The target is a DUF6482 family protein from Alteromonadaceae, possibly a single domain of it.

Target sequence: MRYKLSVVVSKQVSIDLLEVQSFESNVYLVKLTINGVEGLLYGDTDSPVRFMSANQIRETFENNAIQDAYLIHQSYYDEMIGNPPSANEPMRIPFSMSLPY

Starting nanobody, numbered sequentially along the chain: EVQLVESGGGLVRAGGSLRLSCAASLRIPIRSIVAFGWFRQDPGKEREFVAAIRWKSGGTSYPDSVKGRFTISKDNARNAVYLQMNNLKPEDTAVYYCAVGYIFDRDPENYEYWGQGTQVTVSS

Modelled complex:
Amino acid sequence: MRYKLSVVVSKQVSIDLLEVQSFESNVYLVKLTINGVEGLLYGDTDSPVRFMSANQIRETFENNAIQDAYLIHQSYYDEMIGNPPSANEPMRIPFSMSLPY
Amino acid sequence: EVQLVESGGGLVRAGGSLRLSCAASLRIPIRSIVAFGWFRQDPGKEREFVAAIRWKSGGTSYPDSVKGRFTISKDNARNAVYLQMNNLKPEDTAVYYCAVGYIFDRDPENYEYWGQGTQVTVSS
């Protein structure tokens, strides 16, 4: 499922779950769950919206009602450097939607 | 559902000044808008970032090519933004576009609504 940024924000859609996907670069993607349907956030292109900071995400969704939000950080580098396979469950940390001002 | 109208372009000598205006007509809540930006484009080239302003806080961003010469400002009551361009150079010649987006950024792909543009020509 794909969610369009302009629709979600301009219509102030209520969001059940917002998941910030943090990678080993300074790039964040956003996955939304709305009425039980999970989807990645897209703009007007065939590429996911790329946020460059957590605060950009907070600013963008400031006026949406969000039930829950989490930061998801997954490291795949352990697998690349030859460590034994482990439980690859990503870190899942509560994500505050409050702006620092 | 945002309409943007730029004005204030024209011909000016090198070293001169111009002030561009961008008026927004909104059919969506203004509080959902995060950023206004100015971009410029030469024929055959991609749009270049010129300035952006956070609509709520007024925080600004500029590339080095215009920093210290150009100033973006806003008037929340009029739903308008302005670009003061000082010490203009021939290389500032371009069509200037106003844009509105939901992400404060320098990337034109993060802006959803665009004006028709206003021509700025700087003669030497």

All structures here are computer models, and every effect on binding is predicted from them rather than measured.

Round 1 makes the mutation I103→L in the nanobody's CDR3, and the variant shows poorer predicted binding than the starting design, our initial reference. Leucine keeps the size and hydrophobicity of isoleucine but branches farther from the backbone. Neither design settles into a reliable position on the target, so contacts cannot explain the difference.

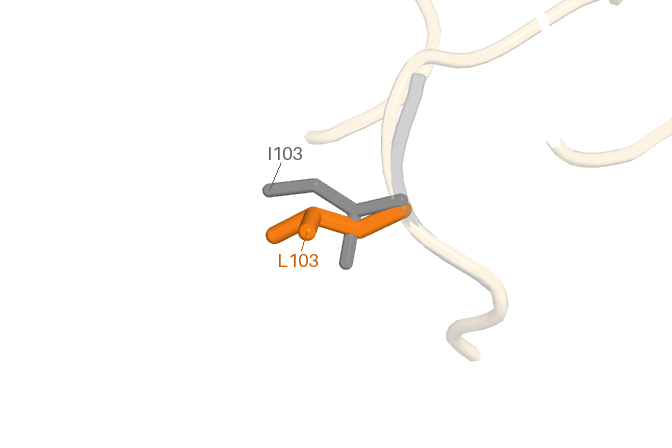
I103→L, with the old side chain in gray and the new in orange; no target residue, otherwise shown in blue, is close enough to be drawn. The close-ups each come from a single predicted structure, whose polar contacts are dashed; only those that persist from model to model count as bonds in the text.

Round 2 combines K56→G in CDR2 with I103→D, and interaction with the target is predicted to be disfavoured. The pair removes a positive side chain and turns a hydrophobic one into an acid. The placement is again uncertain, and the two effects cannot be separated.

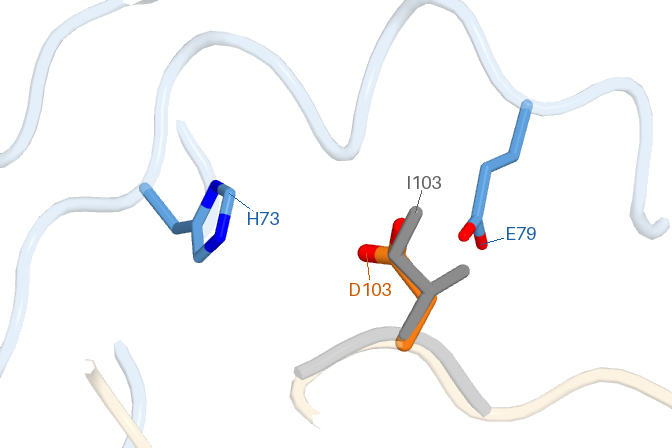
I103→D, with target residues H73 and E79.

Round 3 tries S32→T in CDR1, and the variant's predicted binding surpasses that of the reference. A credible complex now emerges, with T32 resting against the target's V9 and S10, on a helix, and Q12, in a loop. Threonine keeps the hydroxyl and adds a methyl group, which plausibly suits this partly nonpolar, partly polar patch. The T32 design becomes the reference.

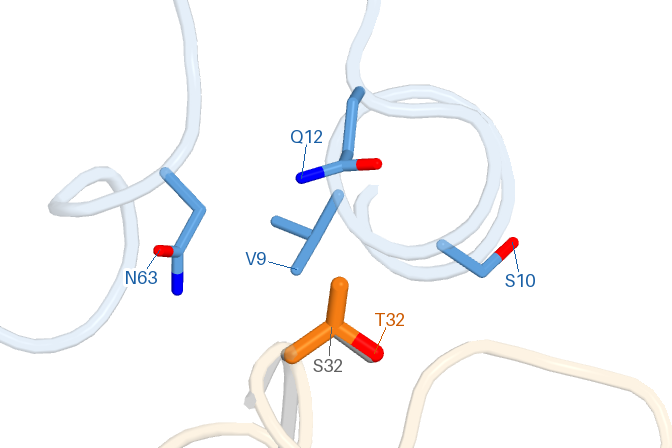
S32→T, with target residues V9, S10, Q12 and N63.

Round 4 pairs R31→Y in CDR1 with Y102→D in CDR3, and the variant shows much poorer predicted binding. In the reference, the backbone of R31 hydrogen-bonds to the target's N63, while Y102 lies against target L5, S6 and V9 and bonds through its backbone to T60. The variant has no dependable binding mode. A short acid seems a poor substitute for a ring beside leucine and valine, though either mutation could be responsible.

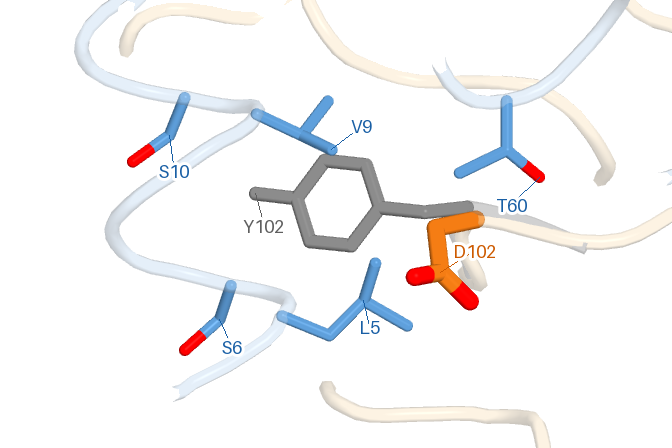
Y102→D, with target residues L5, S6, V9, S10 and T60.

With Y102→F alone in round 5, interaction with the target is predicted to be favoured. F102 retains the contacts with target L5, S6 and V9 and the backbone bond to T60, and it also reaches S10. Its neighbour I103 loses contact with the target's Q56. The tyrosine hydroxyl is evidently dispensable, and a plain ring may sit more comfortably on this helix. F102 joins T32 in the reference.

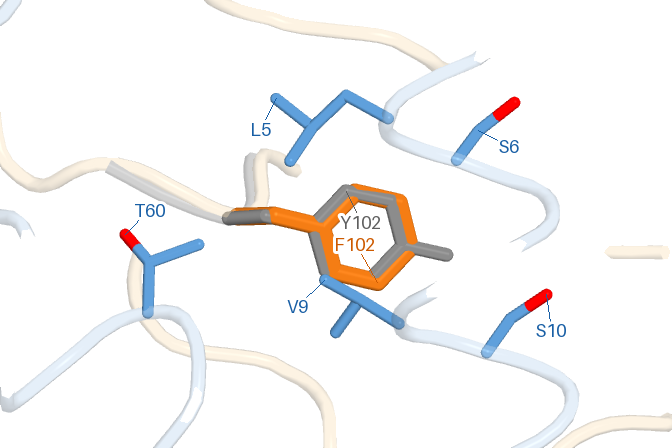
Y102→F, with target residues L5, S6, V9, S10 and T60.

Round 6 introduces R31→I and T32→R, and predicted binding trails far behind that of the reference. By now R31 hydrogen-bonds to the target's Q12 as well as lying against N63 and bonding to it through the backbone. Isoleucine cannot make a side-chain hydrogen bond, and arginine may be too long for the place T32 fills beside target V9, S10 and Q12. The variant cannot be placed reliably, leaving both explanations open.

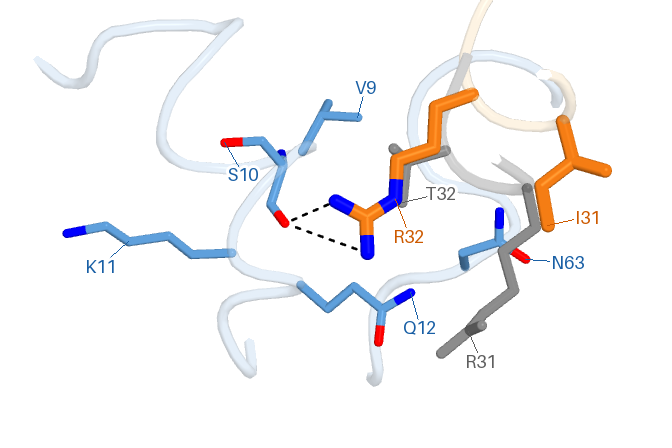
R31→I and T32→R, with target residues V9, S10, K11, Q12 and N63.

Round 7 makes N110→K and E112→D in CDR3, and the variant shows much better predicted binding. N110 has no consistent partner, whereas the longer K110 hydrogen-bonds to the backbone of R50 in a target strand. D112, like the glutamate it replaces, touches target S6 and lies near the similarly charged D44. Elsewhere in CDR3, I103 regains contact with the target's Q56 and D105 forms a hydrogen bond to it. The loop appears better seated overall, but neither mutation can be credited alone. Both enter the reference.

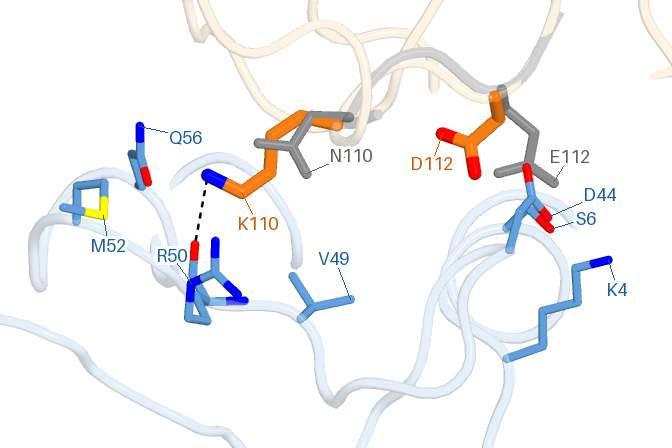
N110→K and E112→D, with target residues including S6, D44, R50 and Q56.

Under R54→K in CDR2 and I103→Y, tested together in round 8, interaction with the target is predicted to be strongly disfavoured. R54 forms a salt bridge with the target's E59, and I103 nestles against target L5, F51 and Q56. Lysine keeps the charge but lacks arginine's broad hydrogen-bonding head, while tyrosine may crowd the largely hydrophobic site. Either could account for the loss of a well-defined complex.

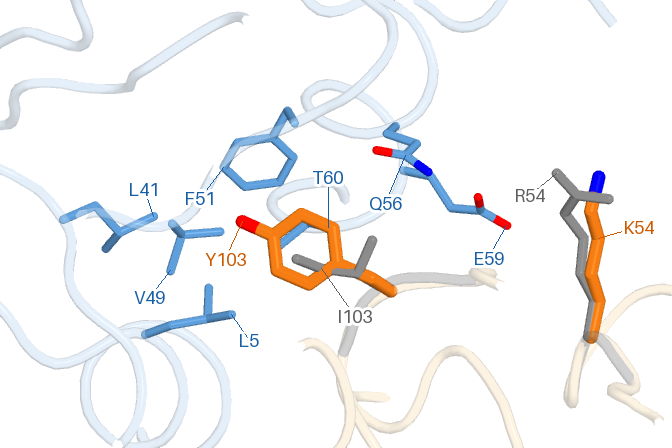
R54→K and I103→Y, with target residues including L5, F51, Q56 and E59.

Round 9 tests R54→I by itself, and predicted binding falls far short of the reference. Isoleucine offers the target's E59 neither charge nor hydrogen bonds, and the nanobody's position becomes uncertain. Here the loss belongs to position 54 alone, which suggests that the salt bridge is an important anchor.

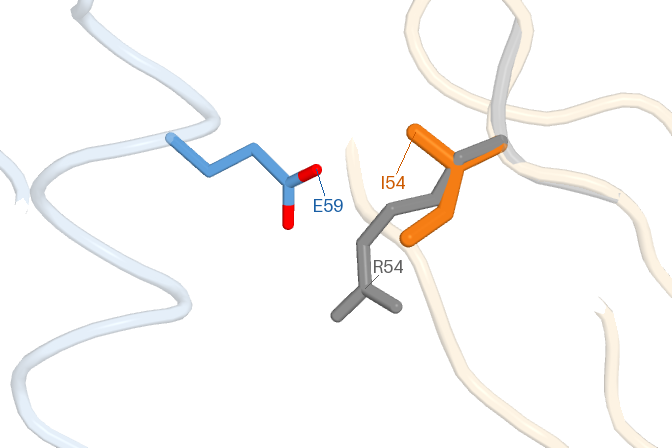
R54→I, with target residue E59.

Round 10 combines I28→T in CDR1 with R54→H, and the variant shows much poorer predicted binding. I28 leans on the target's S10, and threonine would offer less nonpolar surface there. Histidine is shorter than arginine and mostly neutral, making it an unlikely partner for target E59. No trustworthy complex results. This fits a need for R54, although I28→T may contribute.

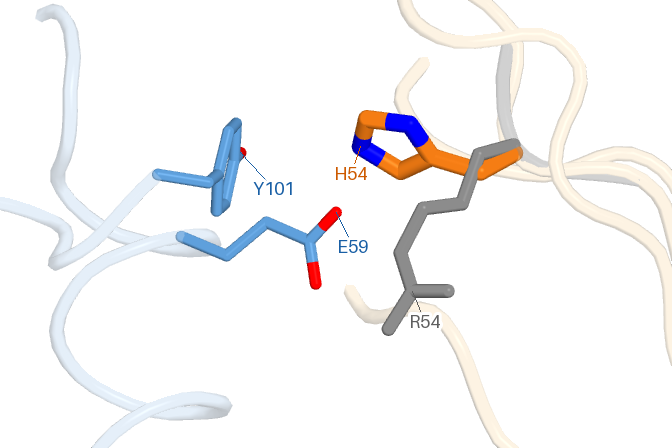
R54→H, with target residues E59 and Y101.

With T32→N and the CDR3 mutation Y113→Q in round 11, interaction with the target is predicted to be strongly disfavoured. N32 hydrogen-bonds to target Q12, N63 and the backbone of V9, but gives up threonine's close fit against V9 and S10. Q113 loses the tyrosine's light contact with target S6. Three other binder residues also suffer: I28 leaves S10, R31 stops bonding to Q12, and D112 comes away from S6. Whichever mutation drives this, the new hydrogen bonds apparently do not repay the disruption around them.

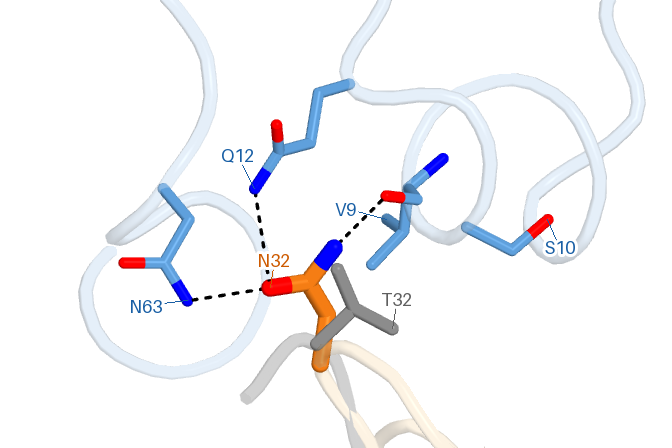
T32→N, with target residues V9, S10, Q12 and N63.

Round 12 tries F102→S, and predicted binding drops far below that of the reference. The ring covers target S6, V9 and S10, while the backbone bonds to T60. Serine could in principle keep that bond, yet the variant finds no reliable placement, so the ring's coverage of the helix probably matters.

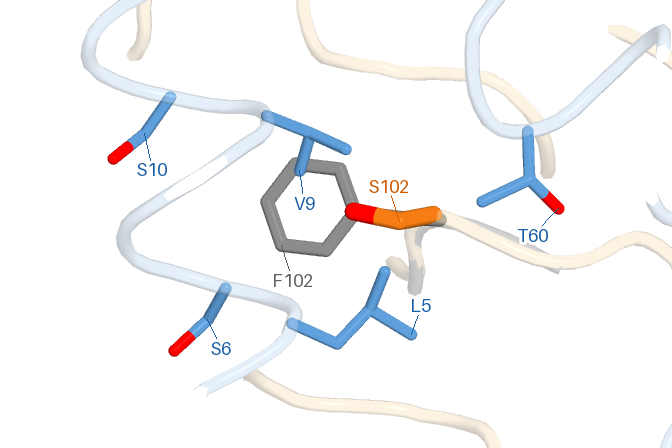
F102→S, with target residues L5, S6, V9, S10 and T60.

The D105→S variant of round 13 shows much poorer predicted binding. D105 hydrogen-bonds to the target's Q56, and with serine the whole binding mode becomes doubtful. Serine can also form hydrogen bonds, but it is shorter and uncharged, so the aspartate's reach or its stronger acceptor group may be needed.

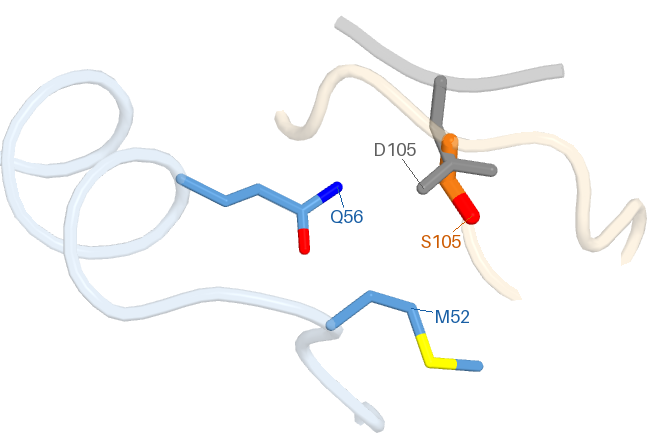
D105→S, with target residues M52 and Q56.

Under D112→N in round 14, interaction with the target is predicted to be strongly disfavoured. D112 touches target S6 and sits near D44, so a neutral residue of similar shape might be expected to relieve repulsion. Instead the complex is no longer modelled with confidence, a result these contacts do not explain.

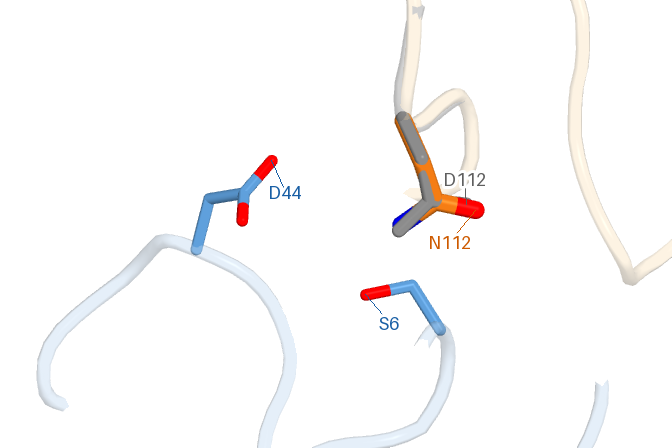
D112→N, with target residues S6 and D44.

Round 15 makes K56→H in the nanobody's CDR2, and predicted binding lags far behind the reference. The lysine forms a salt bridge with E62, in a target loop. Histidine has less reach and little charge at neutral pH, and the variant's placement is unreliable. CDR2 seems to depend on this charge pair as well as the one with E59.

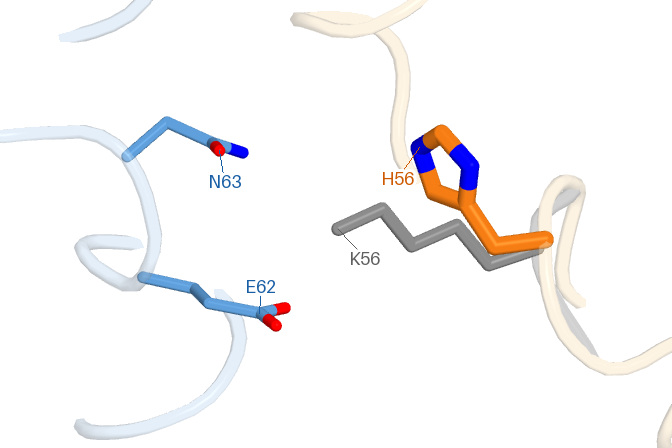
K56→H, with target residues E62 and N63.

The D112→S variant of round 16 shows essentially unchanged predicted binding. Serine only grazes target S6 and D44, giving up the firmer contact with S6 while removing the clash of charges, and these effects may cancel. A negative charge is therefore not required here, so charge loss alone cannot explain the asparagine result. The reference keeps D112.

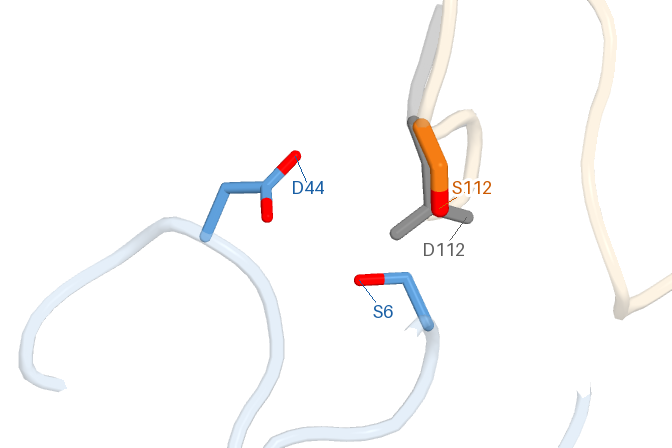
D112→S, with target residues S6 and D44.

With F102→L in round 17, interaction with the target is predicted to be strongly disfavoured. Leucine is hydrophobic too, but the arrangement that holds F102 against target S6, V9 and S10 is no longer dependable. Taken with the other substitutions here, this suggests that the helix needs a broad, flat ring and that hydrophobicity alone is insufficient.

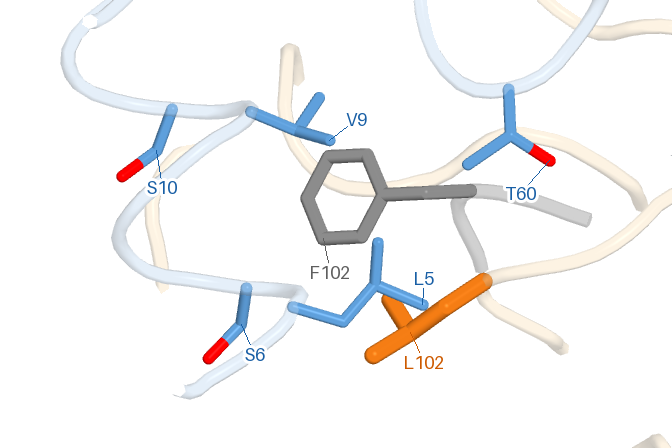
F102→L, with target residues L5, S6, V9, S10 and T60.

Round 18 tests Y113→M, and predicted binding is far weaker than that of the reference. Y113 only brushes the target's S6, and M113 instead brushes D44. The nanobody shifts on the target, and D112 loses its contact with S6, as it does in round 11 when Y113 is also replaced. The tyrosine may support the shape of CDR3, which would explain a large effect from so slight a contact.

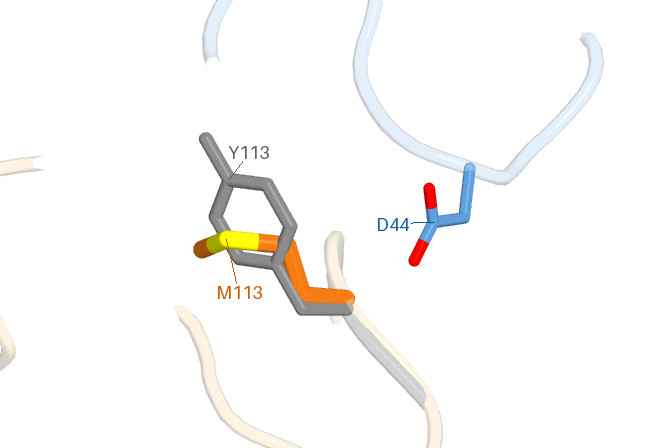
Y113→M, with target residue D44.

Round 19 pairs F104→L with K110→F in CDR3, and the variant shows much poorer predicted binding. F104 bonds to the target's Q56 through its backbone, which leucine could still do if the loop kept its shape. Phenylalanine at 110, however, cannot reproduce the lysine's bond to the backbone of target R50. With no settled complex and both residues changed, the cause remains uncertain.

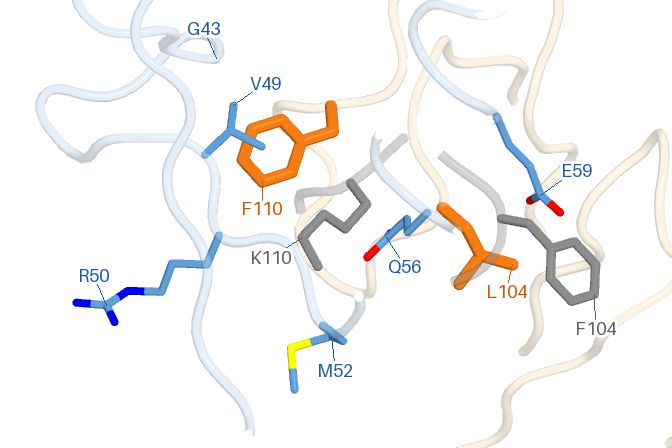
F104→L and K110→F, with target residues including R50, M52 and Q56.

The best design is the reference from round 7, carrying S32→T, Y102→F, N110→K and E112→D. Its predicted binding is far better than that of the starting nanobody, and its interface is modelled with confidence.

Final sequence: EVQLVESGGGLVRAGGSLRLSCAASLRIPIRTIVAFGWFRQDPGKEREFVAAIRWKSGGTSYPDSVKGRFTISKDNARNAVYLQMNNLKPEDTAVYYCAVGFIFDRDPEKYDYWGQGTQVTVSS

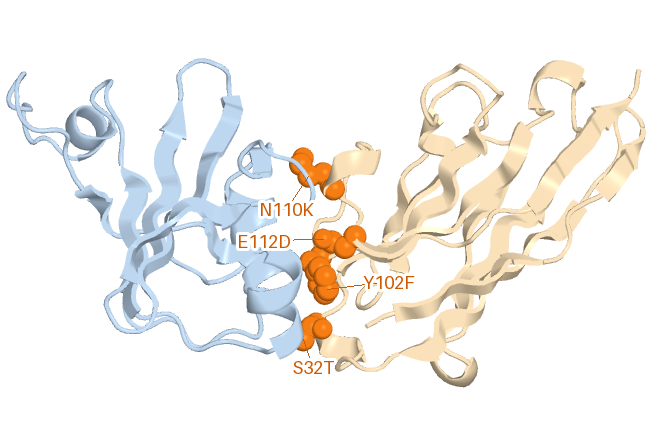
The final complex, with the target in pale blue, the nanobody in pale orange and the side chains that differ from the start as orange spheres.

The predictions favour a binder that fits closely over the target's helical L5, S6, V9 and S10. That means an aromatic ring at binder position 102, best as phenylalanine, and a compact threonine at 32. I103 against target L5, F51 and Q56, I28 against S10, and R31 bonded to Q12 and N63 complete this surface, although the evidence for them comes from paired mutations or uncertain models.

The target's acidic E59 and E62 favour long, positive side chains, supplied by R54 and K56, with binder V34 also resting against E59. CDR3 adds hydrogen bonds from D105 to target Q56, from K110 to the backbone of R50, and from its own backbone at 102 and 104 to T60 and Q56. Binder position 112 accepts aspartate or serine, and Y113 is worth keeping despite its slight contact.

The models argue against removing either CDR2 charge, replacing the ring at 102 with a smaller side chain, shortening D105 to serine, or placing asparagine at 112. They also caution against gaining hydrogen bonds in CDR1 at the expense of the close fit along the target's helix.